# Side-chain replacements in a nanobody against a Thermoleptolyngbya oregonensis calcium-binding protein

Target, a calcium-binding protein from Thermoleptolyngbya oregonensis: MVGGPGDDVLRGGPGRDTFHLNAPGQGIDQINDFTPGVDRLRIAASDFENFQSAGPLQANRFAVGVAARTPLHRIIYNPLNGDLLYDANGSGDGVGAVQIAILPRNLSLSHSDILVM

Starting binder, a nanobody (VHH): QVQLQESGGGLVQAGGSLRLSCAASGTISSFAEMGWYRQAPGKEREFVATILSNGITDYADSVKGRFTISRDNAKNTVYLQMNSLKPEDTAVYYCAVIRTDSPGTRLIDYYWGQGTQVTVSS

Modelled complex:
């Protein structure tokens, strides 16, 4: 599923769906029905700084909580409000996270639900 | 203004247990996230465990299966039950609470306690 530039509302429906996320600053898509372990989020590595090579998101790059907790964290899911954030330097100085999507609240989202291309 | 009071540190033999507590007080009535960090001599502060207001938890790999975080929202208190302690768990343990401001500002405020010493002897 690709929403294109700007802020879009996406719905995957039944079955396995892959949602392509926008680059930081290129709009915040709202994904209304995401099933962890079944659906996937897709991120283009070329759209993000200080990221990993292609493959499943590495566990040390992903945090569940309000903010990054280590300098290695890059993608943060806040289950309280559904925010999906990107943080270029993790818990590093001075740079706040940028919202890249809105997901349903209270998902059991894990690093394995996210693919880097 | 937020004030954090940690307690429960001390000296314990390897294999033993300790329970840390941290009460948050002040003009803030609730926190999105409460957690524990630790700092051993000569090392950077590292994440230990966190718990969100809805009960979701996360742990550093080095403590999974041995440490359990819990919170009492009515008392604004977070606990860390530390079992099967090892000498490498020796550190000053800091309570942290995290608040987010109004929607649209995305300010993330960390409030830190003074720390409590945990020493695990072999």
């Amino acid at each position: 599923m690709v929403g294109g530039p700007g802020d879009d509302v996406l719905r995957g429906g039944p079955g396995r769906d892959t949602f392509h996320l926008n680059a930081p600053g290129q709009g915040i898509d709202q994904i209304n029905d995401f099933t962890p372990g079944v659906d996937r989020l897709r991120i283009a590595a070329s759209d993000f700084e200080n990221f990993q090579s292609a493959g499943p998101l590495q566990a040390n790059r992903f945090a569940v909580g309000v903010a990054a907790r280590t300098p290695l964290h890059r993608i943060i899911y806040n289950p309280l409000n559904g925010d999906l954030l990107y943080d270029a330097n993790g818990s590093g100085d001075g740079v706040g996270a940028v919202q890249i999507a809105i997901l349903p609240r209270n998902l059991s989202l894990s690093h394995s639900d996210i693919l880097v291309m | 203004q937020v004030q954090l009071q940690e307690s429960g540190g001390g000296l314990v033999q390897a294999g033993g247990s300790l329970r840390l507590s941290c009460a948050a007080s002040g003009t803030i009535s609730s926190f999105a996230e409460m957690g524990w960090y630790r700092q051993a001599p000569g090392k950077e502060r590292e994440f230990v465990a966190t718990i969100l207001s809805n009960g979701i938890t996360d742990y550093a790999d080095s403590v999974k299966g041995r440490f359990t975080i819990s919170r009492d929202n009515a008392k604004n208190t977070v606990y860390l039950q530390m079992n099967s302690l090892k000498p490498e768990d020796t550190a000053v343990y800091y309570c942290a609470v995290i608040r987010t401001d109004s929607p649209g500002t995305r300010l993330i405020d960390y409030y830190w306690g003074q720390g409590t010493q945990v020493t695990v002897s072999s």

Residues are numbered sequentially along each chain, without an antibody numbering scheme. All complexes are computed models, and the outcomes drawn from them are predictions rather than measurements.

The site consists mostly of target loops, where nonpolar Val66, Pro79 and Leu80 lie alongside charged Arg69. In the starting binder, Glu33 of CDR1 and Asp58 of CDR2 form salt bridges with that arginine, while Phe47 and Thr50 rest against it. CDR2 also covers target Pro79 and Leu80. CDR3 meets target Val66 and extends Arg106 to the target's strand residues Asp83 and Gln99.

Each variant is made from, and compared with, the reference, meaning the best design so far.

## Ser53→Tyr

With Ser53→Tyr in CDR2, predicted binding is stronger, and the variant becomes the reference. Tyrosine, like serine, only grazes target Leu80, but binder Phe31 now settles against target Leu80 and Asn81. The larger ring may therefore help indirectly, by organizing the neighbouring CDR1.

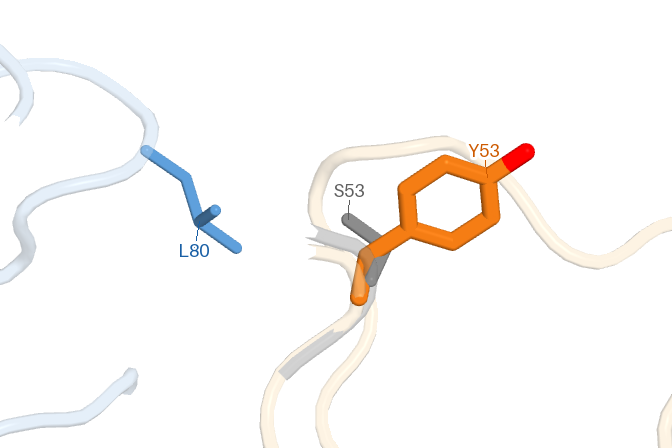
Ser53→Tyr beside target Leu80, with the old side chain gray, the new one orange and the target blue. Here and below, any dashes link polar atoms that lie close in one sampled model; the text follows the consensus of the predictions, so the two can differ.

## Gly104→Ala

Gly104→Ala in CDR3 weakens predicted binding and is not kept. Glycine's glancing contact with target Gln99 disappears, as does the packing of binder Phe31 against target Leu80 and Asn81. A methyl group may restrict the loop's shape, although the local contacts do not explain the loss in CDR1.

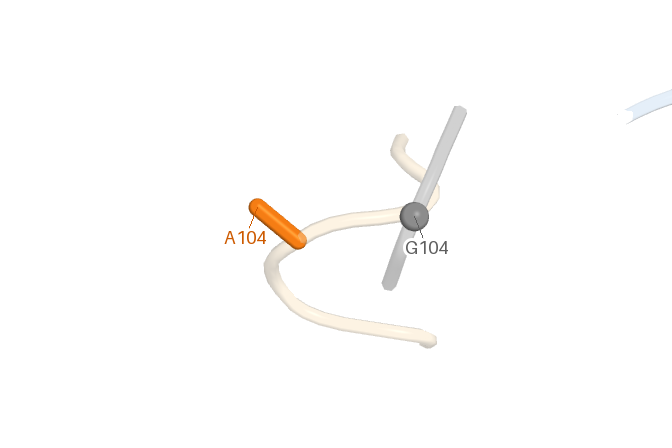
Gly104→Ala, with the old binder laid onto the new pose and no target residue near enough to draw.

## Gly104→Asp

The Gly104→Asp variant is less likely to bind, by the model, so the reference stands. Aspartate also loses the light touch on target Gln99 and finds no partner for its charge. Binder Phe31 keeps its contacts here, suggesting that the cost common to both replacements lies within CDR3.

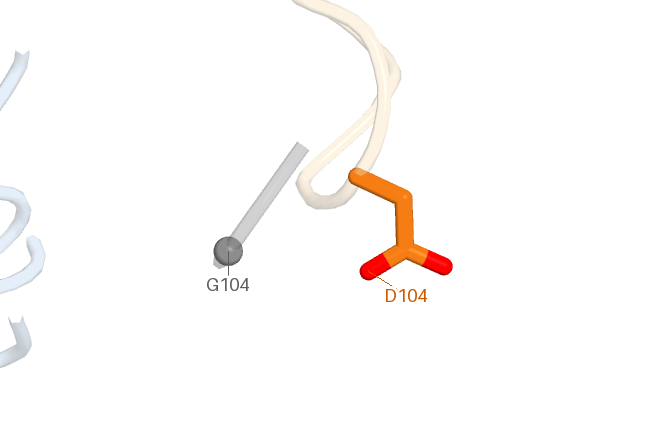
Gly104→Asp, with the old binder laid onto the new pose and no target residue within drawing range.

## Met34→Val and Gly104→Ala

Together, Met34→Val in CDR1 and Gly104→Ala give stronger predicted binding, and both enter the reference. Neither new residue holds a lasting contact with the target, nor does the original methionine. Because Ala104 alone is unfavorable in the same background, the gain is attributable to adding Val34, though it may depend on the pairing. The β-branched valine could stabilize the backbone next to binder Glu33, but the contacts offer no direct explanation.

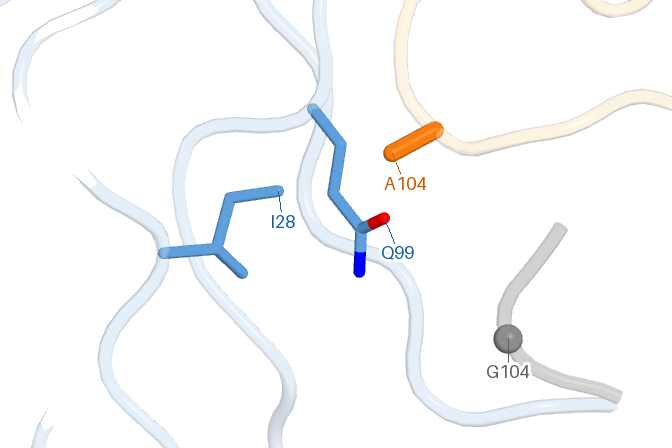
Gly104→Ala near target Ile28 and Gln99, with the old binder laid onto the new pose.

## Ile56→Leu

Ile56→Leu in CDR2 makes the design more likely to bind, by the model, and is carried forward. Isoleucine sits firmly against target Pro79, whereas leucine lightly brushes both Pro79 and Val64. The hydrogen bond from binder Asn54 to target Asn106 is also lost. Moving the branch point outward may ease the fit of CDR2, but the contacts alone do not account for the improvement.

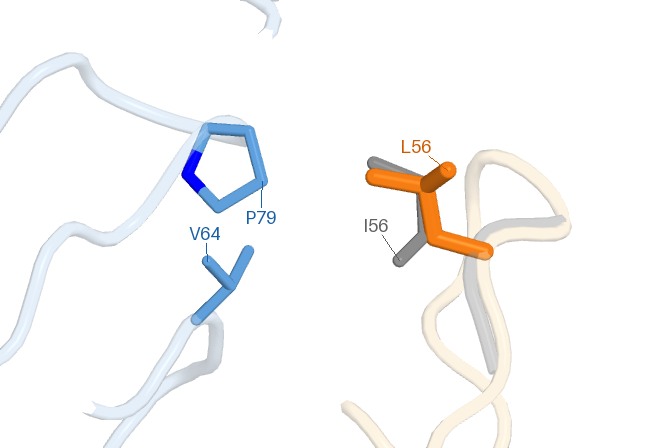
Ile56→Leu with target Val64 and Pro79.

## Arg99→Glu

Predicted binding is essentially unchanged by Arg99→Glu in CDR3, and the reference retains arginine. Either side chain makes only marginal contact with target Val66. Tolerance of a charge reversal suggests that charge here contributes little to the interface.

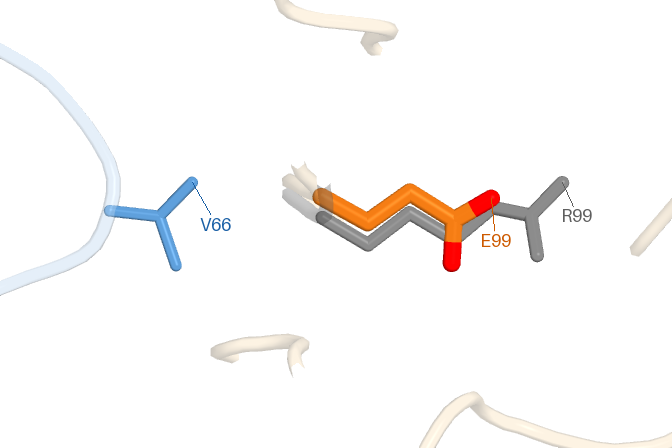
Arg99→Glu beside target Val66.

## Tyr53→Lys and Arg99→Lys

Combining Tyr53→Lys with Arg99→Lys leaves predicted binding far weaker, and neither is adopted. In the current reference, Tyr53 lies closely against target Leu80, while Arg99 skims target Val66. The variant cannot be placed reliably, so its contacts are unknown. Exchanging an aromatic ring for a charge beside leucine is the more plausible cause, given the earlier tolerance at position 99, but neither lysine is tested alone.

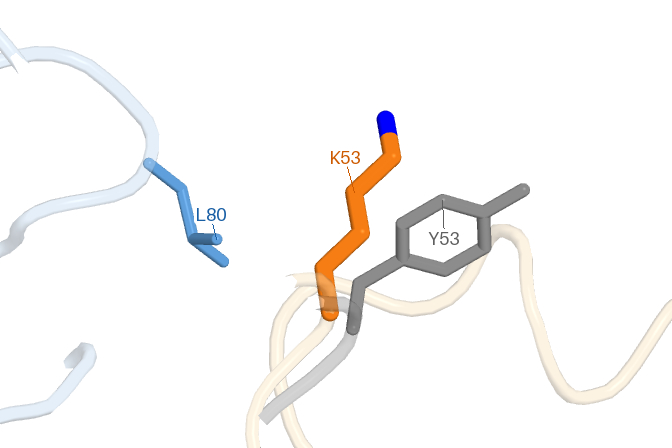
Tyr53→Lys near target Leu80, with the variant laid onto the earlier design's pose.

## Leu52→Lys

With Leu52→Lys in CDR2, the nanobody is far less likely to bind, by the model, and leucine stays. Leu52 fits against target Gly65 and Pro79, whereas the lysine variant has no dependable pose. This patch offers no acidic side chain, so burying an ammonium group there is probably costly.

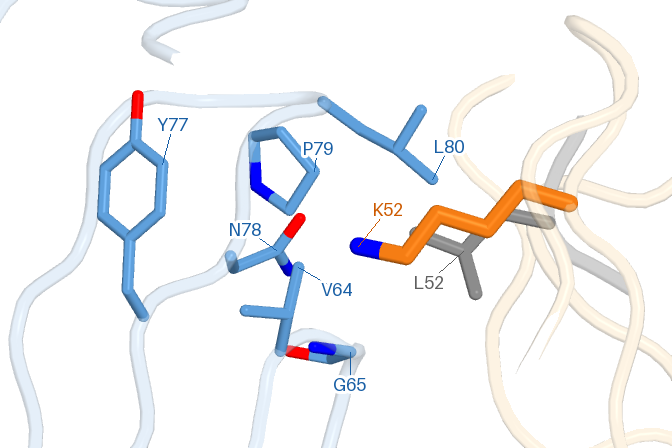
Leu52→Lys among target Val64, Gly65, Pro79 and Leu80, with the variant laid onto the earlier design's pose.

## Ala32→Phe and Asn54→Thr

Predicted binding is weaker when Ala32→Phe in CDR1 accompanies Asn54→Thr in CDR2, and the pair is dropped. Alanine only just reaches target Val66 and Leu80; phenylalanine presses on both, and on Gly65 and Asn78. Threonine gives up asparagine's contact with target Leu80.

The pose also shifts. Binder Leu52 now meets target Val64, and Tyr53 hydrogen-bonds to the target backbone at Leu80. However, binder Phe31 leaves target Leu80 and Asn81, and Glu33 loses its hydrogen bond to the target backbone at Val66. The new contacts apparently fail to repay those displaced, though the effects of the two replacements cannot be separated.

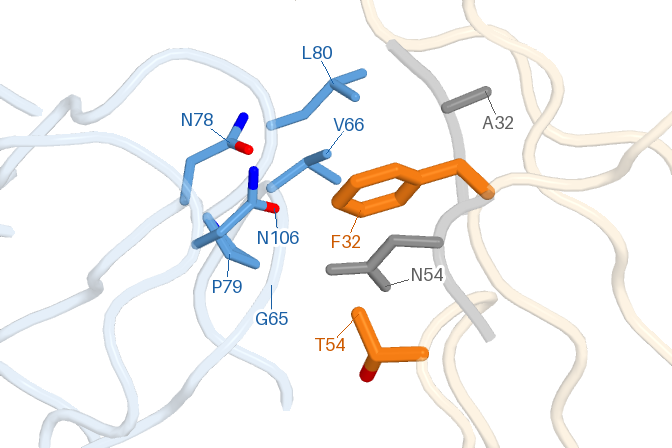
Ala32→Phe and Asn54→Thr with target Gly65, Val66, Asn78, Pro79, Leu80 and Asn106.

## Phe31→Trp

Phe31→Trp in CDR1 gives much weaker predicted binding, so phenylalanine remains. Its ring lies against target Leu80 and Asn81, while the tryptophan variant yields no trustworthy arrangement. Aromatic character alone seems insufficient, perhaps because the indole is too large for this space.

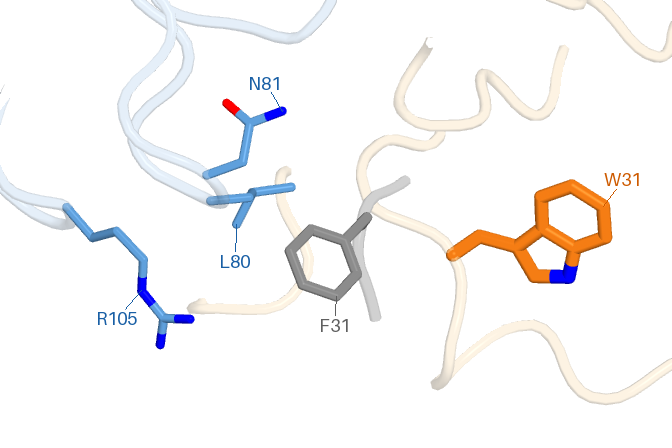
Phe31→Trp near target Leu80, Asn81 and Arg105, with the variant laid onto the earlier design's pose.

## Arg106→Tyr

By the model, Arg106→Tyr in CDR3 makes binding far less likely, and the reference is unchanged. Arginine lies along target Asp83 and Gln99, forming a salt bridge with the former and a hydrogen bond with the latter. Tyrosine merely grazes target Gly94 and Ala97. The penalty probably reflects the inability of a neutral, rigid ring to reproduce arginine's charge and flexible reach.

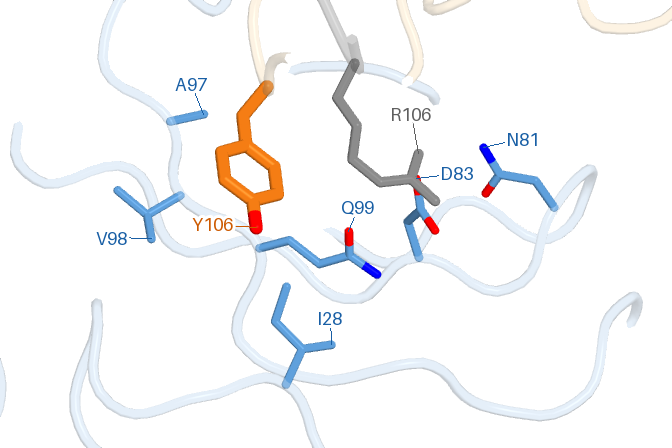
Arg106→Tyr with surrounding target residues, including Asp83, Ala97 and Gln99.

## Thr50→Tyr

Predicted binding becomes far weaker with Thr50→Tyr in CDR2, which is discarded. Threonine nestles against target Arg69, but the variant's placement is too uncertain to assign contacts. Since binder Glu33, Phe47 and Asp58 already surround that arginine, a bulky ring may crowd the cluster.

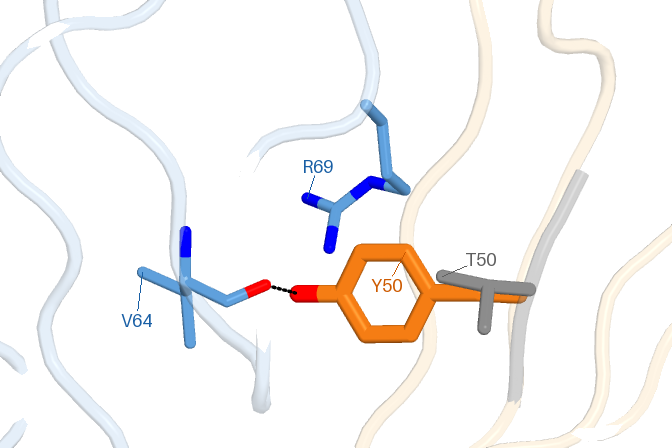
Thr50→Tyr with target Val64 and Arg69.

## Arg99→Leu and Arg106→Ser

The variant carrying Arg99→Leu and Arg106→Ser is much less likely to bind, by the model, and is set aside. Neither new residue engages the target consistently, so the faint contact with Val66 and the polar links to Asp83 and Gln99 vanish. The result agrees with a need for binder Arg106, although a contribution from Leu99 cannot be excluded.

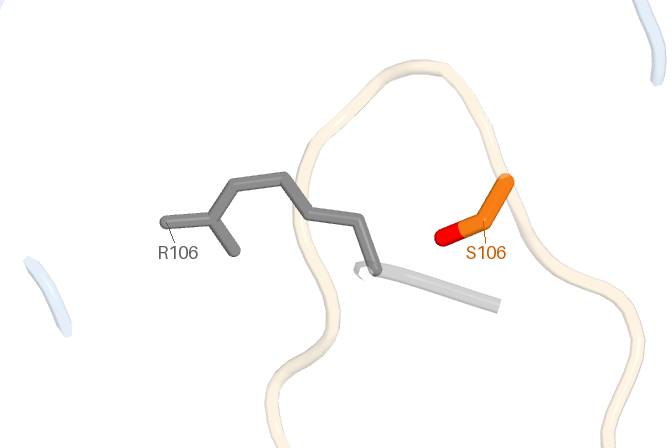
Arg106→Ser, with the old binder laid onto the new pose and no target residue close enough to show.

## Thr105→Gly

Thr105→Gly in CDR3 leaves predicted binding about the same and is not retained. Threonine has no persistent target contact, and glycine only brushes target Asp83. This side chain appears dispensable despite its position next to binder Arg106.

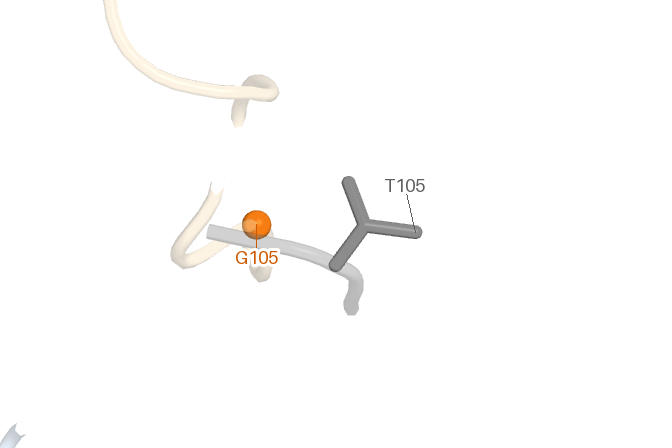
Thr105→Gly, with no target residue near enough to draw.

## Ser30→Lys and Thr50→Asn

Far weaker predicted binding follows Ser30→Lys in CDR1 with Thr50→Asn in CDR2, and the reference keeps neither. Position 30 still skims target Leu80, position 50 still rests on target Arg69, and binder Leu52 gains contact with Leu80. However, binder Glu33 loses its salt bridge to Arg69, and Phe31 parts from target Asn81. Either the added charge or the new amide might disturb the pairing with Arg69; this variant does not distinguish them.

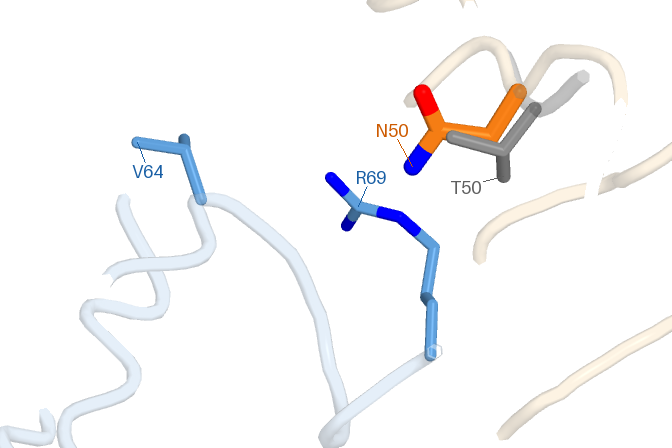
Thr50→Asn with target Val64 and Arg69.

## Asn54→Asp

Asn54→Asp in CDR2 weakens predicted binding, so asparagine is retained. Both residues lie against target Leu80, and binder Leu56 gains closer contact with target Val64, so lost packing is not the explanation. Aspartate has nearly the same shape as asparagine, which suggests a cost for placing a charge against a nonpolar surface.

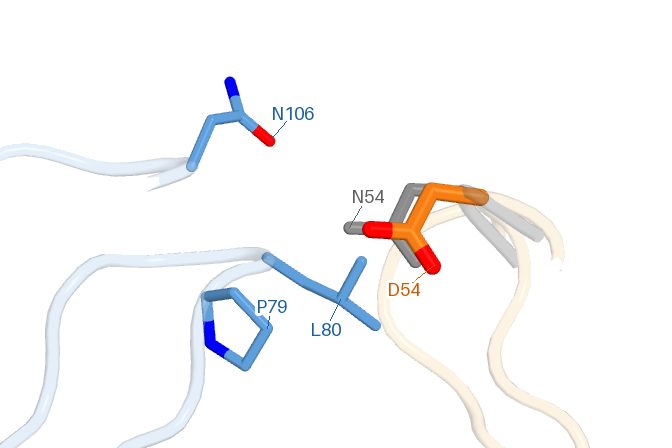
Asn54→Asp with target Pro79, Leu80 and Asn106.

## The design with Met34→Val, Ser53→Tyr, Ile56→Leu and Gly104→Ala

The best design overall carries these four replacements. Its predicted binding is far stronger than that of the starting nanobody, and its interface is modelled with moderate confidence.

Final sequence: QVQLQESGGGLVQAGGSLRLSCAASGTISSFAEVGWYRQAPGKEREFVATILYNGLTDYADSVKGRFTISRDNAKNTVYLQMNSLKPEDTAVYYCAVIRTDSPATRLIDYYWGQGTQVTVSS

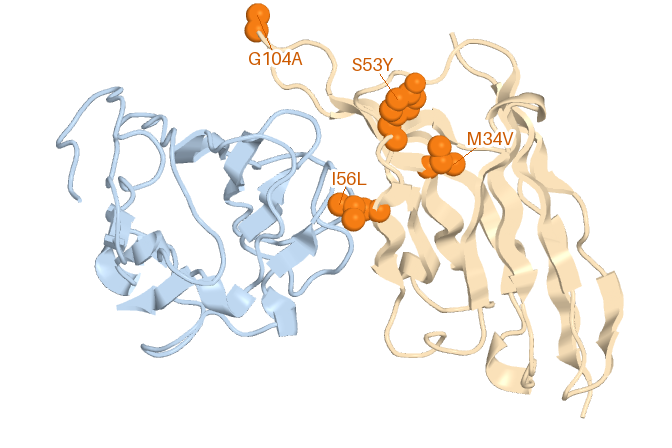
The whole final complex, with the target pale blue, the binder pale orange and side chains that differ from the start as orange spheres.

The predictions favor a binder that complements the target's charges. Acidic Glu33 and Asp58 pair with target Arg69, supported by Phe47 and a compact Thr50, while a long, basic Arg106 reaches target Asp83 and Gln99.

Over the nonpolar loops, they favor uncharged side chains of fitting size. Binder Phe31, Tyr53 and Asn54 gather around target Leu80, Leu52 covers target Gly65 and Pro79, and Ile98 and Ile108 meet target Val66. Binder Tyr110 adds contact with target Gly92 and Asp93. Leu56, and Val34 in combination with Ala104, are preferred despite little or no direct contact, whereas positions 99 and 105 tolerate the single replacements tried.

The changes to avoid, by the model, are removing Arg106, introducing charge where CDR2 covers target Pro79 and Leu80, and adding bulk at binder positions 31 or 50.